Student: The target is a resolvase/invertase-type recombinase catalytic domain-containing protein from Erysipelotrichales.

Target sequence: MKQQRAWIHCRVLAESSRNLLNYQEEVLSNLADDNNLKIVGVTKSISSGKNFNSFDMQKLITHIKRHDIDIILVTSRKRISIYDDLYEEFEMLCKMHDVLIISLKDIEDIISNIFSNC

Starting binder: GVRELRRRSFRTFTSTYFGLPGKSLKERFVGAAEAAAEFILREAKAARDPEEKRTYERIYQNALQMREELAAQ

In silico complex, binder last:
């Protein structure tokens, strides 16, 4: 069976939160390993999330367009963009190149809903 | 107990979610929720403590509702 190729993307707003980049990478690496995903790249960015102009985001977009990636792993959608319309634009680009965006928070929110009031 | 059930449900969910290459996000979410629900139901049937059994059955119903909501998106 072909192993799915995963790219880990991490982002924080400011240098003061740099330690959270390592946390994001760690939890997403564990998710990838637990699910037999091949980690093919990691981007860790200190940027606002208001546009895609950062070097790390442009690097990720380049690899999406080259069809090097099956899955992008993020801890939340806001790691890609703090604006819903920009996130949707990125999601459409990924769809055009057969890339799925997987947010750990989206999965955690589903599990939390299932276990609510327990 | 419930903490262990939650941890195992998360693993069941993610293993099913990632185990469906070629499926859409919606299909993966729906299938993963169904797998989690089936796992929780098995644990409810196996539970010997009546209060634990009732709690697991409630969680199972929540999982079925989540599956329905995901399918309706």
């Amino acid at each position: 069976m072909k192993q799915q190729r995963a790219w880990i993307h991490c982002r924080v707003l400011a240098e003061s939160s740099r330690n959270l980049l390592n946390y994001q990478e760690e939890v997403l690496s564990n998710l990838a390993d637990d699910n037999n995903l091949k980690i093919v790249g990691v981007t860790k960015s200190i940027s606002s999330g208001k546009n895609f102009n950062s070097f790390d985001m442009q690097k990720l977009i380049t690899h999406i367009k080259r069809h090097d990636i099956d899955i992008i792993l993020v801890t939340s959608r806001k790691r890609i963009s703090i604006y819903d319309d920009l996130y949707e634009e990125f999601e459409m680009l990924c769809k055009m190149h057969d890339v799925l965006i997987i947010s750990l928070k989206d999965i955690e929110d589903i599990i939390s809903n299932i276990f609510s009031n327990c | 107990g419930v903490r262990e059930l939650r941890r195992r449900s998360f693993r069941t969910f993610t293993s099913t979610y990632f185990g469906l290459p070629g499926k859409s996000l919606k299909e993966r979410f729906v299938g993963a929720a169904e797998a989690a629900a089936e796992f929780i139901l098995r644990e409810a049937k196996a539970a010997r403590d009546p209060e634990e059994k009732r709690t697991y059955e409630r969680i199972y119903q929540n999982a079925l509702q989540m599956r329905e909501e995901l399918a309706a998106q």

Tutor: All structures and effects on binding here come from prediction, so they are presumably reasonable guesses, but none has been measured.

Student: What happens when the binder's Arg28 changes to Ile? It sits in the second helix, against the target's Leu100.

Tutor: The variant is a poorer predicted binder than the start. Ile still reaches Leu100, but the binder's Phe18 loses its backbone hydrogen bond to the target's Gln4. The shorter, branched side chain may subtly shift how this region sits.

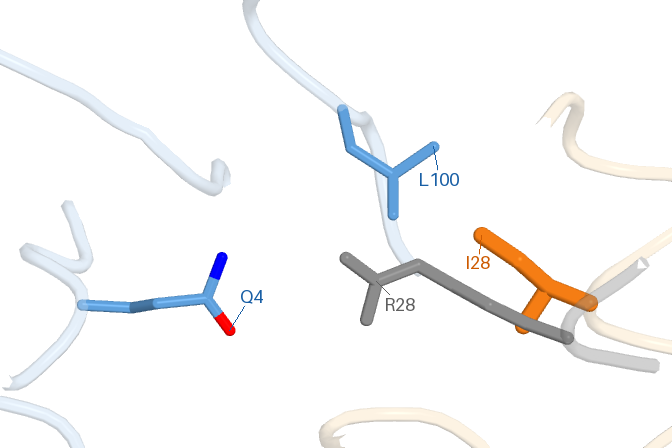
Arg28 to Ile near the target's Gln4 and Leu100, with the old side chain gray, the new one orange and target residues blue. Dashes in these pictures mark polar contacts in a single prediction; the text counts only contacts that most of the models share.

Student: And Arg58 to Ser, in the binder's third helix? The arginine only grazes the target's Asn117.

Tutor: The score is about level, so the start remains the best design so far. Ser makes no lasting contact, while the binder's Ile40 picks up the target's Phe115 and the binder's Leu25 leaves the target's Leu100. The arginine probably contributes little.

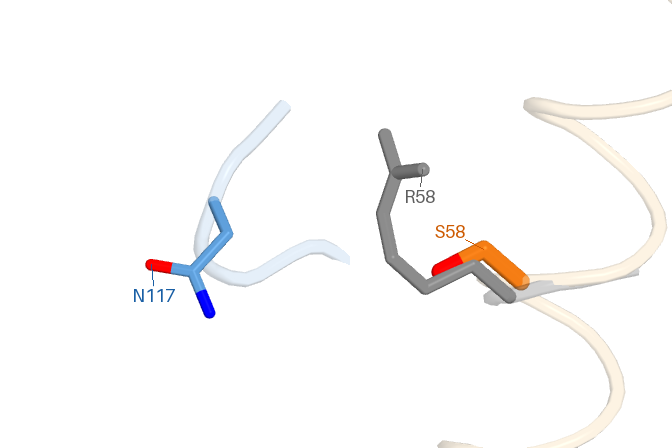
Arg58 to Ser, with the target's Asn117.

Student: The binder's Phe10, in the first helix, rests on the target's Leu104 and Ile107. What about Phe10 to Leu?

Tutor: The predicted effect is negative. Leu gives up both partners and meets the target's Ile111 instead. It is still hydrophobic, but seems to lack the reach of the ring.

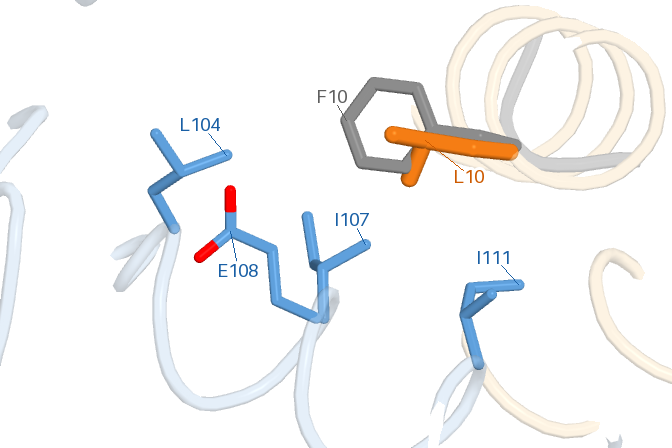
Phe10 to Leu, with the target's Leu104, Ile107, Glu108 and Ile111.

Student: What about Leu5 to Ile together with Arg6 to Leu? Both binder residues lie against the target's Phe115, and Arg6 also touches its Ile111 and hydrogen-bonds to its Ser112.

Tutor: That variant is inferior by the score. The packing partners stay, but a leucine side chain cannot make the bond to Ser112. That loss is a plausible cause, though the two changes cannot be separated.

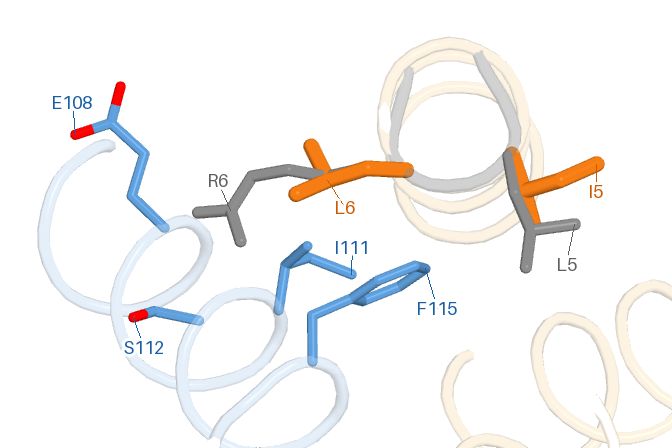
Arg6 to Leu and Leu5 to Ile, with the target's Glu108, Ile111, Ser112 and Phe115.

Student: The binder's Thr14 nestles against the target's Leu31 and Ile107. How does Thr14 to Tyr fare?

Tutor: It is a much poorer predicted binder. Tyr keeps only Leu31. The binder's Phe10 gains the target's Glu108 and Ile111, while the binder's Phe18 loses its bond to the target's Gln4. I infer that the ring is too bulky and nudges the first helix out of place.

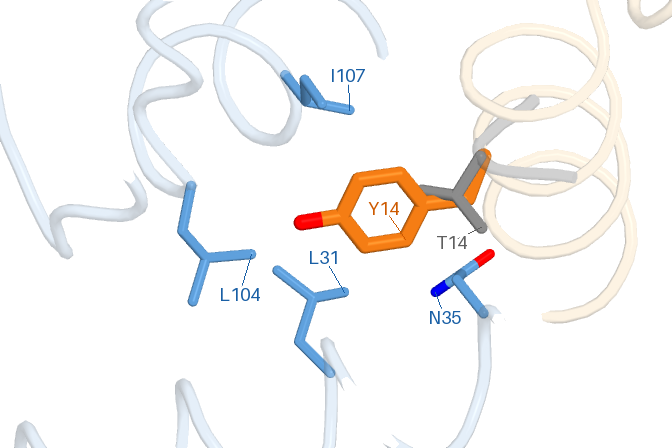
Thr14 to Tyr, with the target's Leu31, Asn35, Leu104 and Ile107.

Student: And Val2 to Leu, at the binder's tip, where the valine leans on the target's Phe115?

Tutor: The predicted effect is neutral, so Val stays. Leu keeps Phe115 and extends to the target's Cys118, but extra contact at this edge apparently adds little.

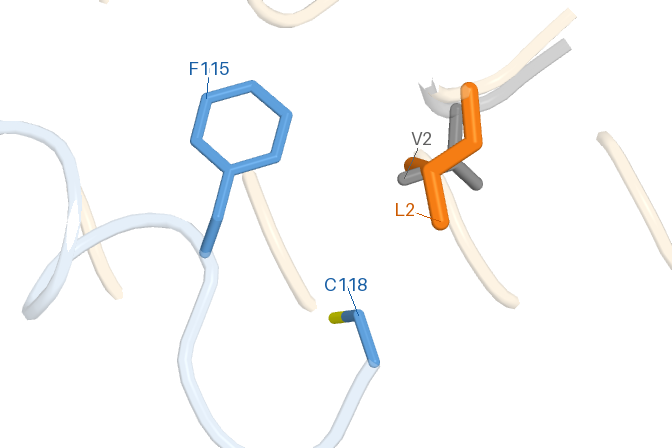
Val2 to Leu, with the target's Phe115 and Cys118.

Student: What if the binder's Thr14, against the target's Leu31 and Ile107, changes to Asn?

Tutor: The score hardly moves, and Thr is kept. Asn just brushes the target's Leu31, Asn35 and Ile107, while the binder's Tyr17 gains Ile107 and its Ile40 gains the target's Phe115. Set beside Tyr, this suggests that staying small matters more here than packing tightly.

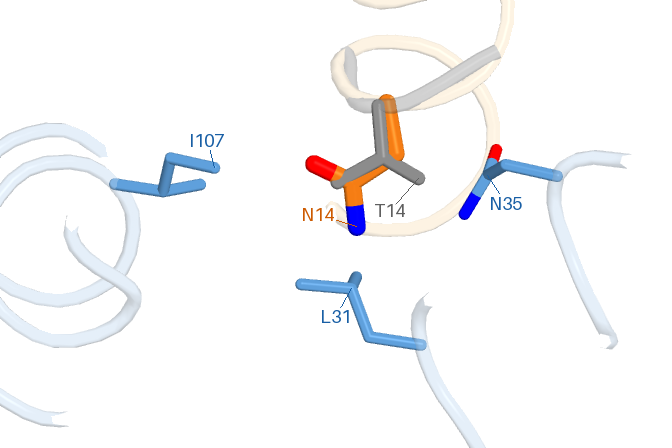
Thr14 to Asn, with the target's Leu31, Asn35 and Ile107.

Student: How about Arg11 to Gln with Arg28 to Tyr? The binder's Arg11 skims the target's Asp34, and its Arg28 lies on the target's Leu100.

Tutor: Together they make a poorer predicted binder. Gln has no stable contact, Tyr retains Leu100, and the bond from the binder's Phe18 to the target's Gln4 disappears. That echoes Ile at position 28, so replacing Arg28 may be the trouble, although removing a positive charge near Asp34 could also matter.

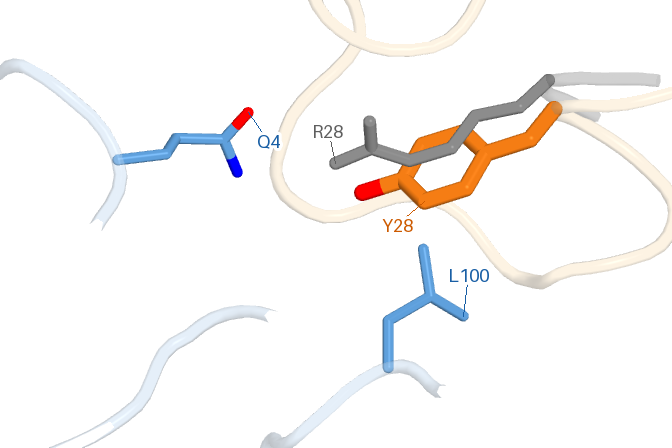
Arg28 to Tyr, with the target's Gln4 and Leu100.

Student: What about Phe13 to Gln with Phe18 to Leu? The binder's Phe13 covers the target's Ile107, Ile110 and Ile111. Its Phe18 sits among the target's Leu31, Asn35, Leu37, Ile71, Leu73 and Ile102, with that backbone bond to Gln4.

Tutor: The predicted effect is strongly negative. The binder cannot be placed reliably, so there are no new contacts to interpret. Gln puts a polar group on a hydrophobic patch, and Leu offers less bulk to fill a pocket. Either or both could be responsible.

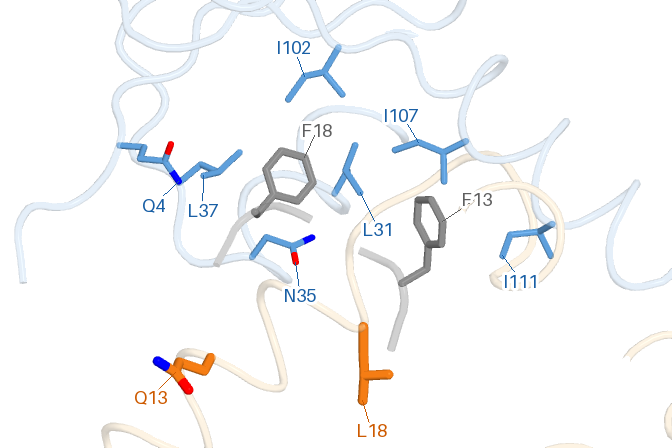
Phe18 to Leu and Phe13 to Gln, laid onto the earlier design's pose, with the target's Gln4, Leu31, Asn35, Leu37, Ile102, Ile107 and Ile111.

Student: And Thr12 to Val with Met66 to Gln? The binder's Thr12 has no regular partner on the target, and its Met66, in the third helix, meets the target's Ile110, Asn113 and Ile114.

Tutor: This variant is superior by the score and becomes the best design so far, carrying both changes forward. Val also stays clear of the target, while Gln keeps Asn113 and Ile114. An amide may suit that partly polar border, or Val may help the binder's own fold. Neither change is tested alone.

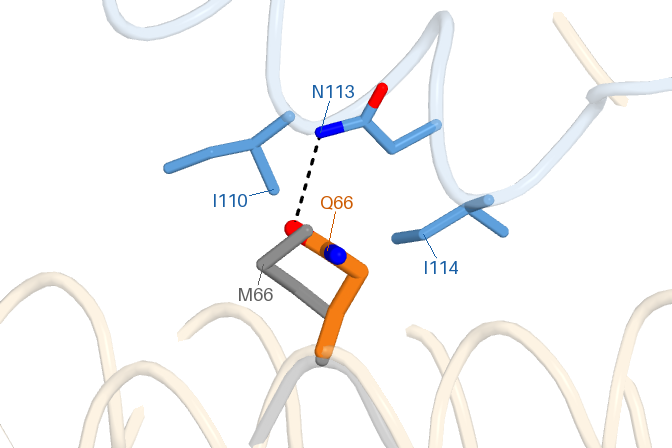
Met66 to Gln, with the target's Ile110, Asn113 and Ile114.

Student: In that design, the binder's Ser9 and Ile40 both touch the target's Phe115. What comes of Ser9 to Asn with Ile40 to Phe?

Tutor: The variant is far inferior by the score. Both new residues still touch Phe115, and the binder even gains contacts, from Phe10 to the target's Ile111 and a hydrogen bond from Arg28 to the target's Gln4. The contacts don't explain the drop, though two larger side chains might crowd Phe115.

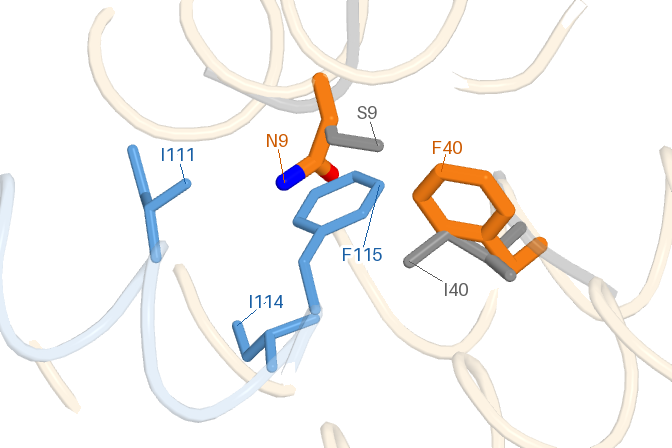
Ser9 to Asn and Ile40 to Phe, with the target's Ile111, Ile114 and Phe115.

Student: What about Thr14 to Arg with Gln66 to His? The binder's Thr14 rests on the target's Leu31 and Ile107, and its Gln66 on the target's Asn113 and Ile114.

Tutor: That gives a much poorer predicted binder. Arg keeps Leu31 and forms a salt bridge with the target's Asp34, but loses Ile107, and His touches only the target's Ile110. The binder's Phe18 loses the target's Gln4 and Ile71, and its Ile59 loses Ile114. The disturbance resembles that from Tyr14, suggesting bulk again, though His may share the blame.

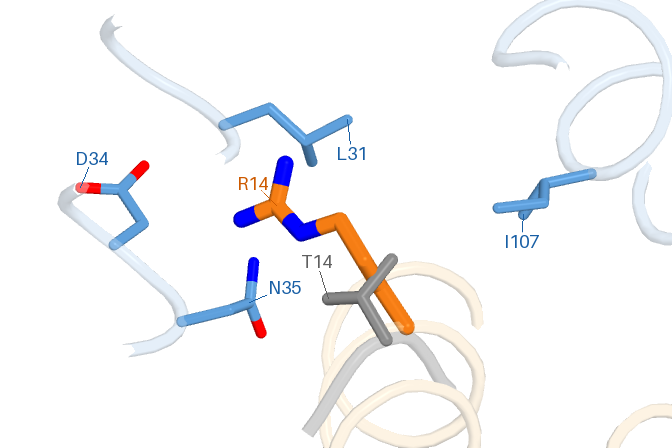
Thr14 to Arg, with the target's Leu31, Asp34, Asn35 and Ile107.

Student: The binder's Phe29, in the second helix, now lies against the target's Ile107 and Ile110. How does Phe29 to Glu do?

Tutor: The predicted effect is positive, and Glu29 joins the best design so far. It keeps only Ile110, presumably through its carbon stem. The binder's Pro21 now meets the target's Gln4 and its Gln66 reaches Ile110, while its Thr14 eases off Ile107. Removing the ring may let the binder settle differently, but the contacts give no clear reason to favor a charge.

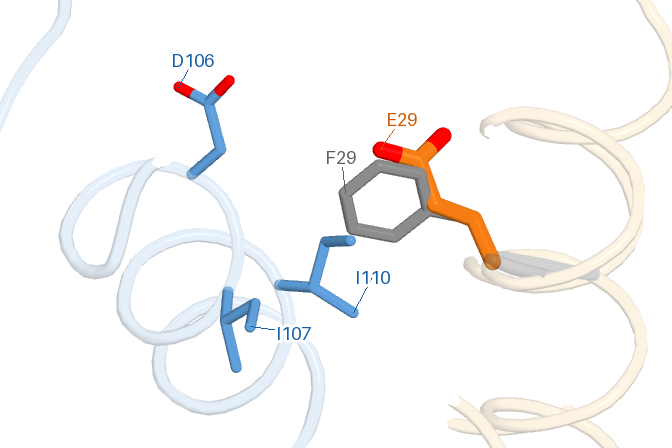
Phe29 to Glu, with the target's Asp106, Ile107 and Ile110.

Student: What about Phe13 to Met with Phe18 to Tyr? The binder's Phe13 still covers the target's Ile107, Ile110 and Ile111, and its Phe18 occupies the pocket beside Gln4.

Tutor: By the score, the variant is greatly inferior. Met loses Ile107. Tyr keeps the pocket contacts but lacks the backbone bond to Gln4. The binder's Pro21 and Gln66 lose their recent gains, and its Glu29 comes near the target's Asp106, a like charge. Burying a hydroxyl in a mostly hydrophobic pocket may be costly, as may losing the ring at position 13.

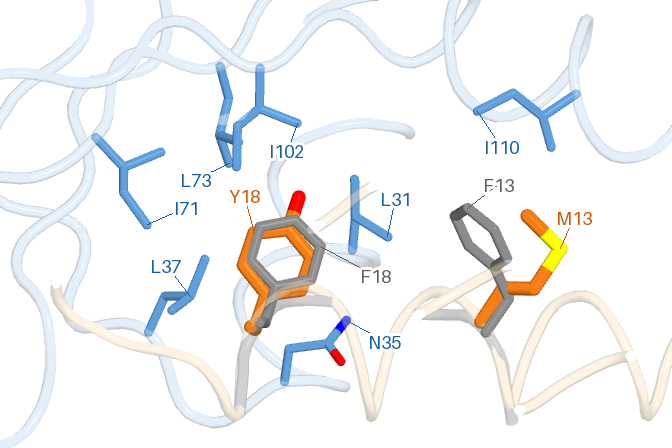
Phe18 to Tyr and Phe13 to Met, with the target's Leu31, Asn35, Leu37, Ile71, Leu73, Ile102 and Ile110.

Student: And Leu70 to Ile, where the binder's third helix meets the target's Ile110?

Tutor: Predicted binding is essentially unchanged, so Leu stays. Ile touches the same residue, and either hydrophobic shape seems adequate.

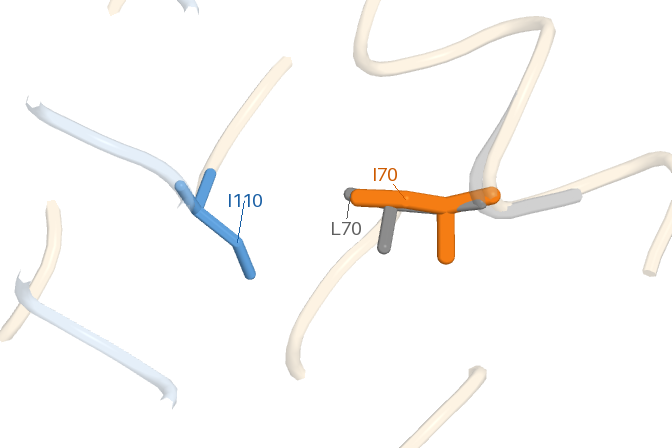
Leu70 to Ile, with the target's Ile110.

Student: The binder's Lys23, in a loop, only just reaches the target's Leu100. What does Lys23 to Gln do?

Tutor: It roughly ties with the best design so far and is not carried forward. Gln is equally peripheral, though the binder's Phe18 gains the target's Ile107. The charge here seems unimportant.

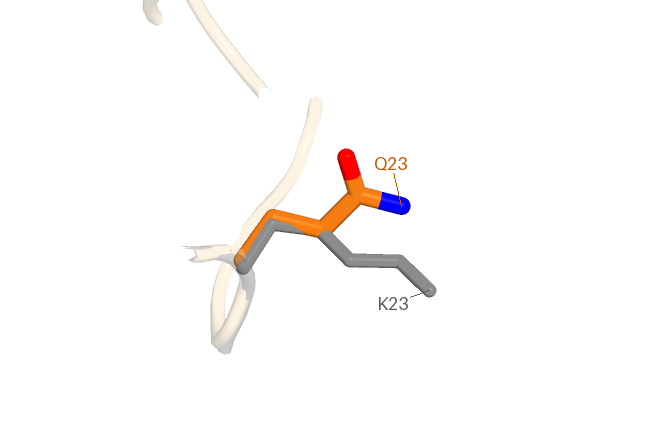
Lys23 to Gln, with no target residue close enough to be drawn.

Student: How about Thr14 to Phe with Ser15 to Gln? The binder's Thr14 now only brushes the target's Leu31, Asn35 and Ile107, and its Ser15 grazes Asn35.

Tutor: The predicted effect is large and negative. Gln still only grazes Asn35, while Phe presses on the target's Leu31, Asn35, Ile102 and Ile107. However, the binder's Phe18 loses Leu31, Leu73 and its bond to Gln4. The new ring probably competes with Phe18 for space, consistent with the other large residues at position 14, though Gln15 could contribute.

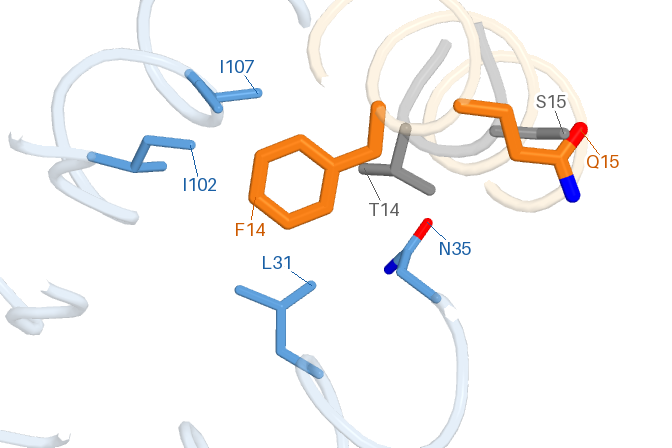
Thr14 to Phe and Ser15 to Gln, with the target's Leu31, Asn35, Ile102 and Ile107.

Student: Which design is best overall?

Tutor: The one combining Thr12 to Val, Met66 to Gln and Phe29 to Glu. It is a better predicted binder than the start, with a confidently modelled interface in which the binder's Gln66 also hydrogen-bonds to the target's Asn113.

Its sequence: GVRELRRRSFRVFTSTYFGLPGKSLKEREVGAAEAAAEFILREAKAARDPEEKRTYERIYQNALQQREELAAQ

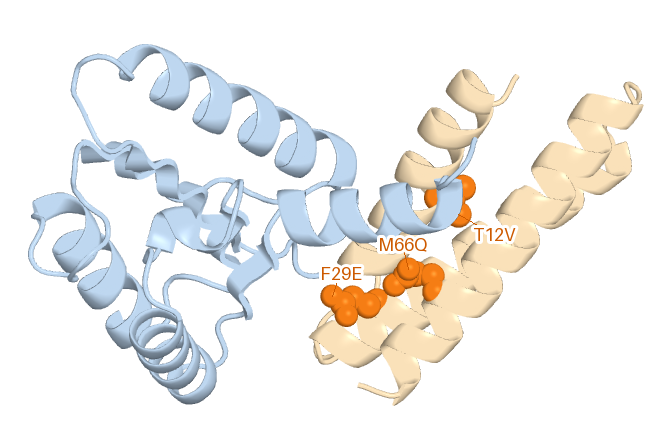
The whole final complex, with the target pale blue, the binder pale orange and side chains that differ from the start as orange spheres.

Student: So what does this target want from a binder?

Tutor: The predictions favor phenylalanines along the binder's first helix: Phe10 on the target's Leu104 and Ile107, Phe13 across Ile107, Ile110 and Ile111, and Phe18 in the pocket lined by Leu31, Leu37, Ile71, Leu73 and Ile102. Only Phe10 is tested alone. They also favor a small residue such as Thr or Asn at binder position 14, and keeping the binder's Arg6 by the target's Ser112 and its Arg28 by Leu100.

Around the target's Ile110 to Ile114, the binder can be partly polar, with Glu29 and Gln66, the latter favored only in company with Val12. Binder positions 2, 23, 58 and 70 tolerate the changes tried.

The predictions argue against bulk at binder position 14, enlarging positions 9 and 40 together beside the target's Phe115, and disturbing the backbone bond from the binder's Phe18 to the target's Gln4. An added contact, even a salt bridge, does not guarantee a better predicted binder.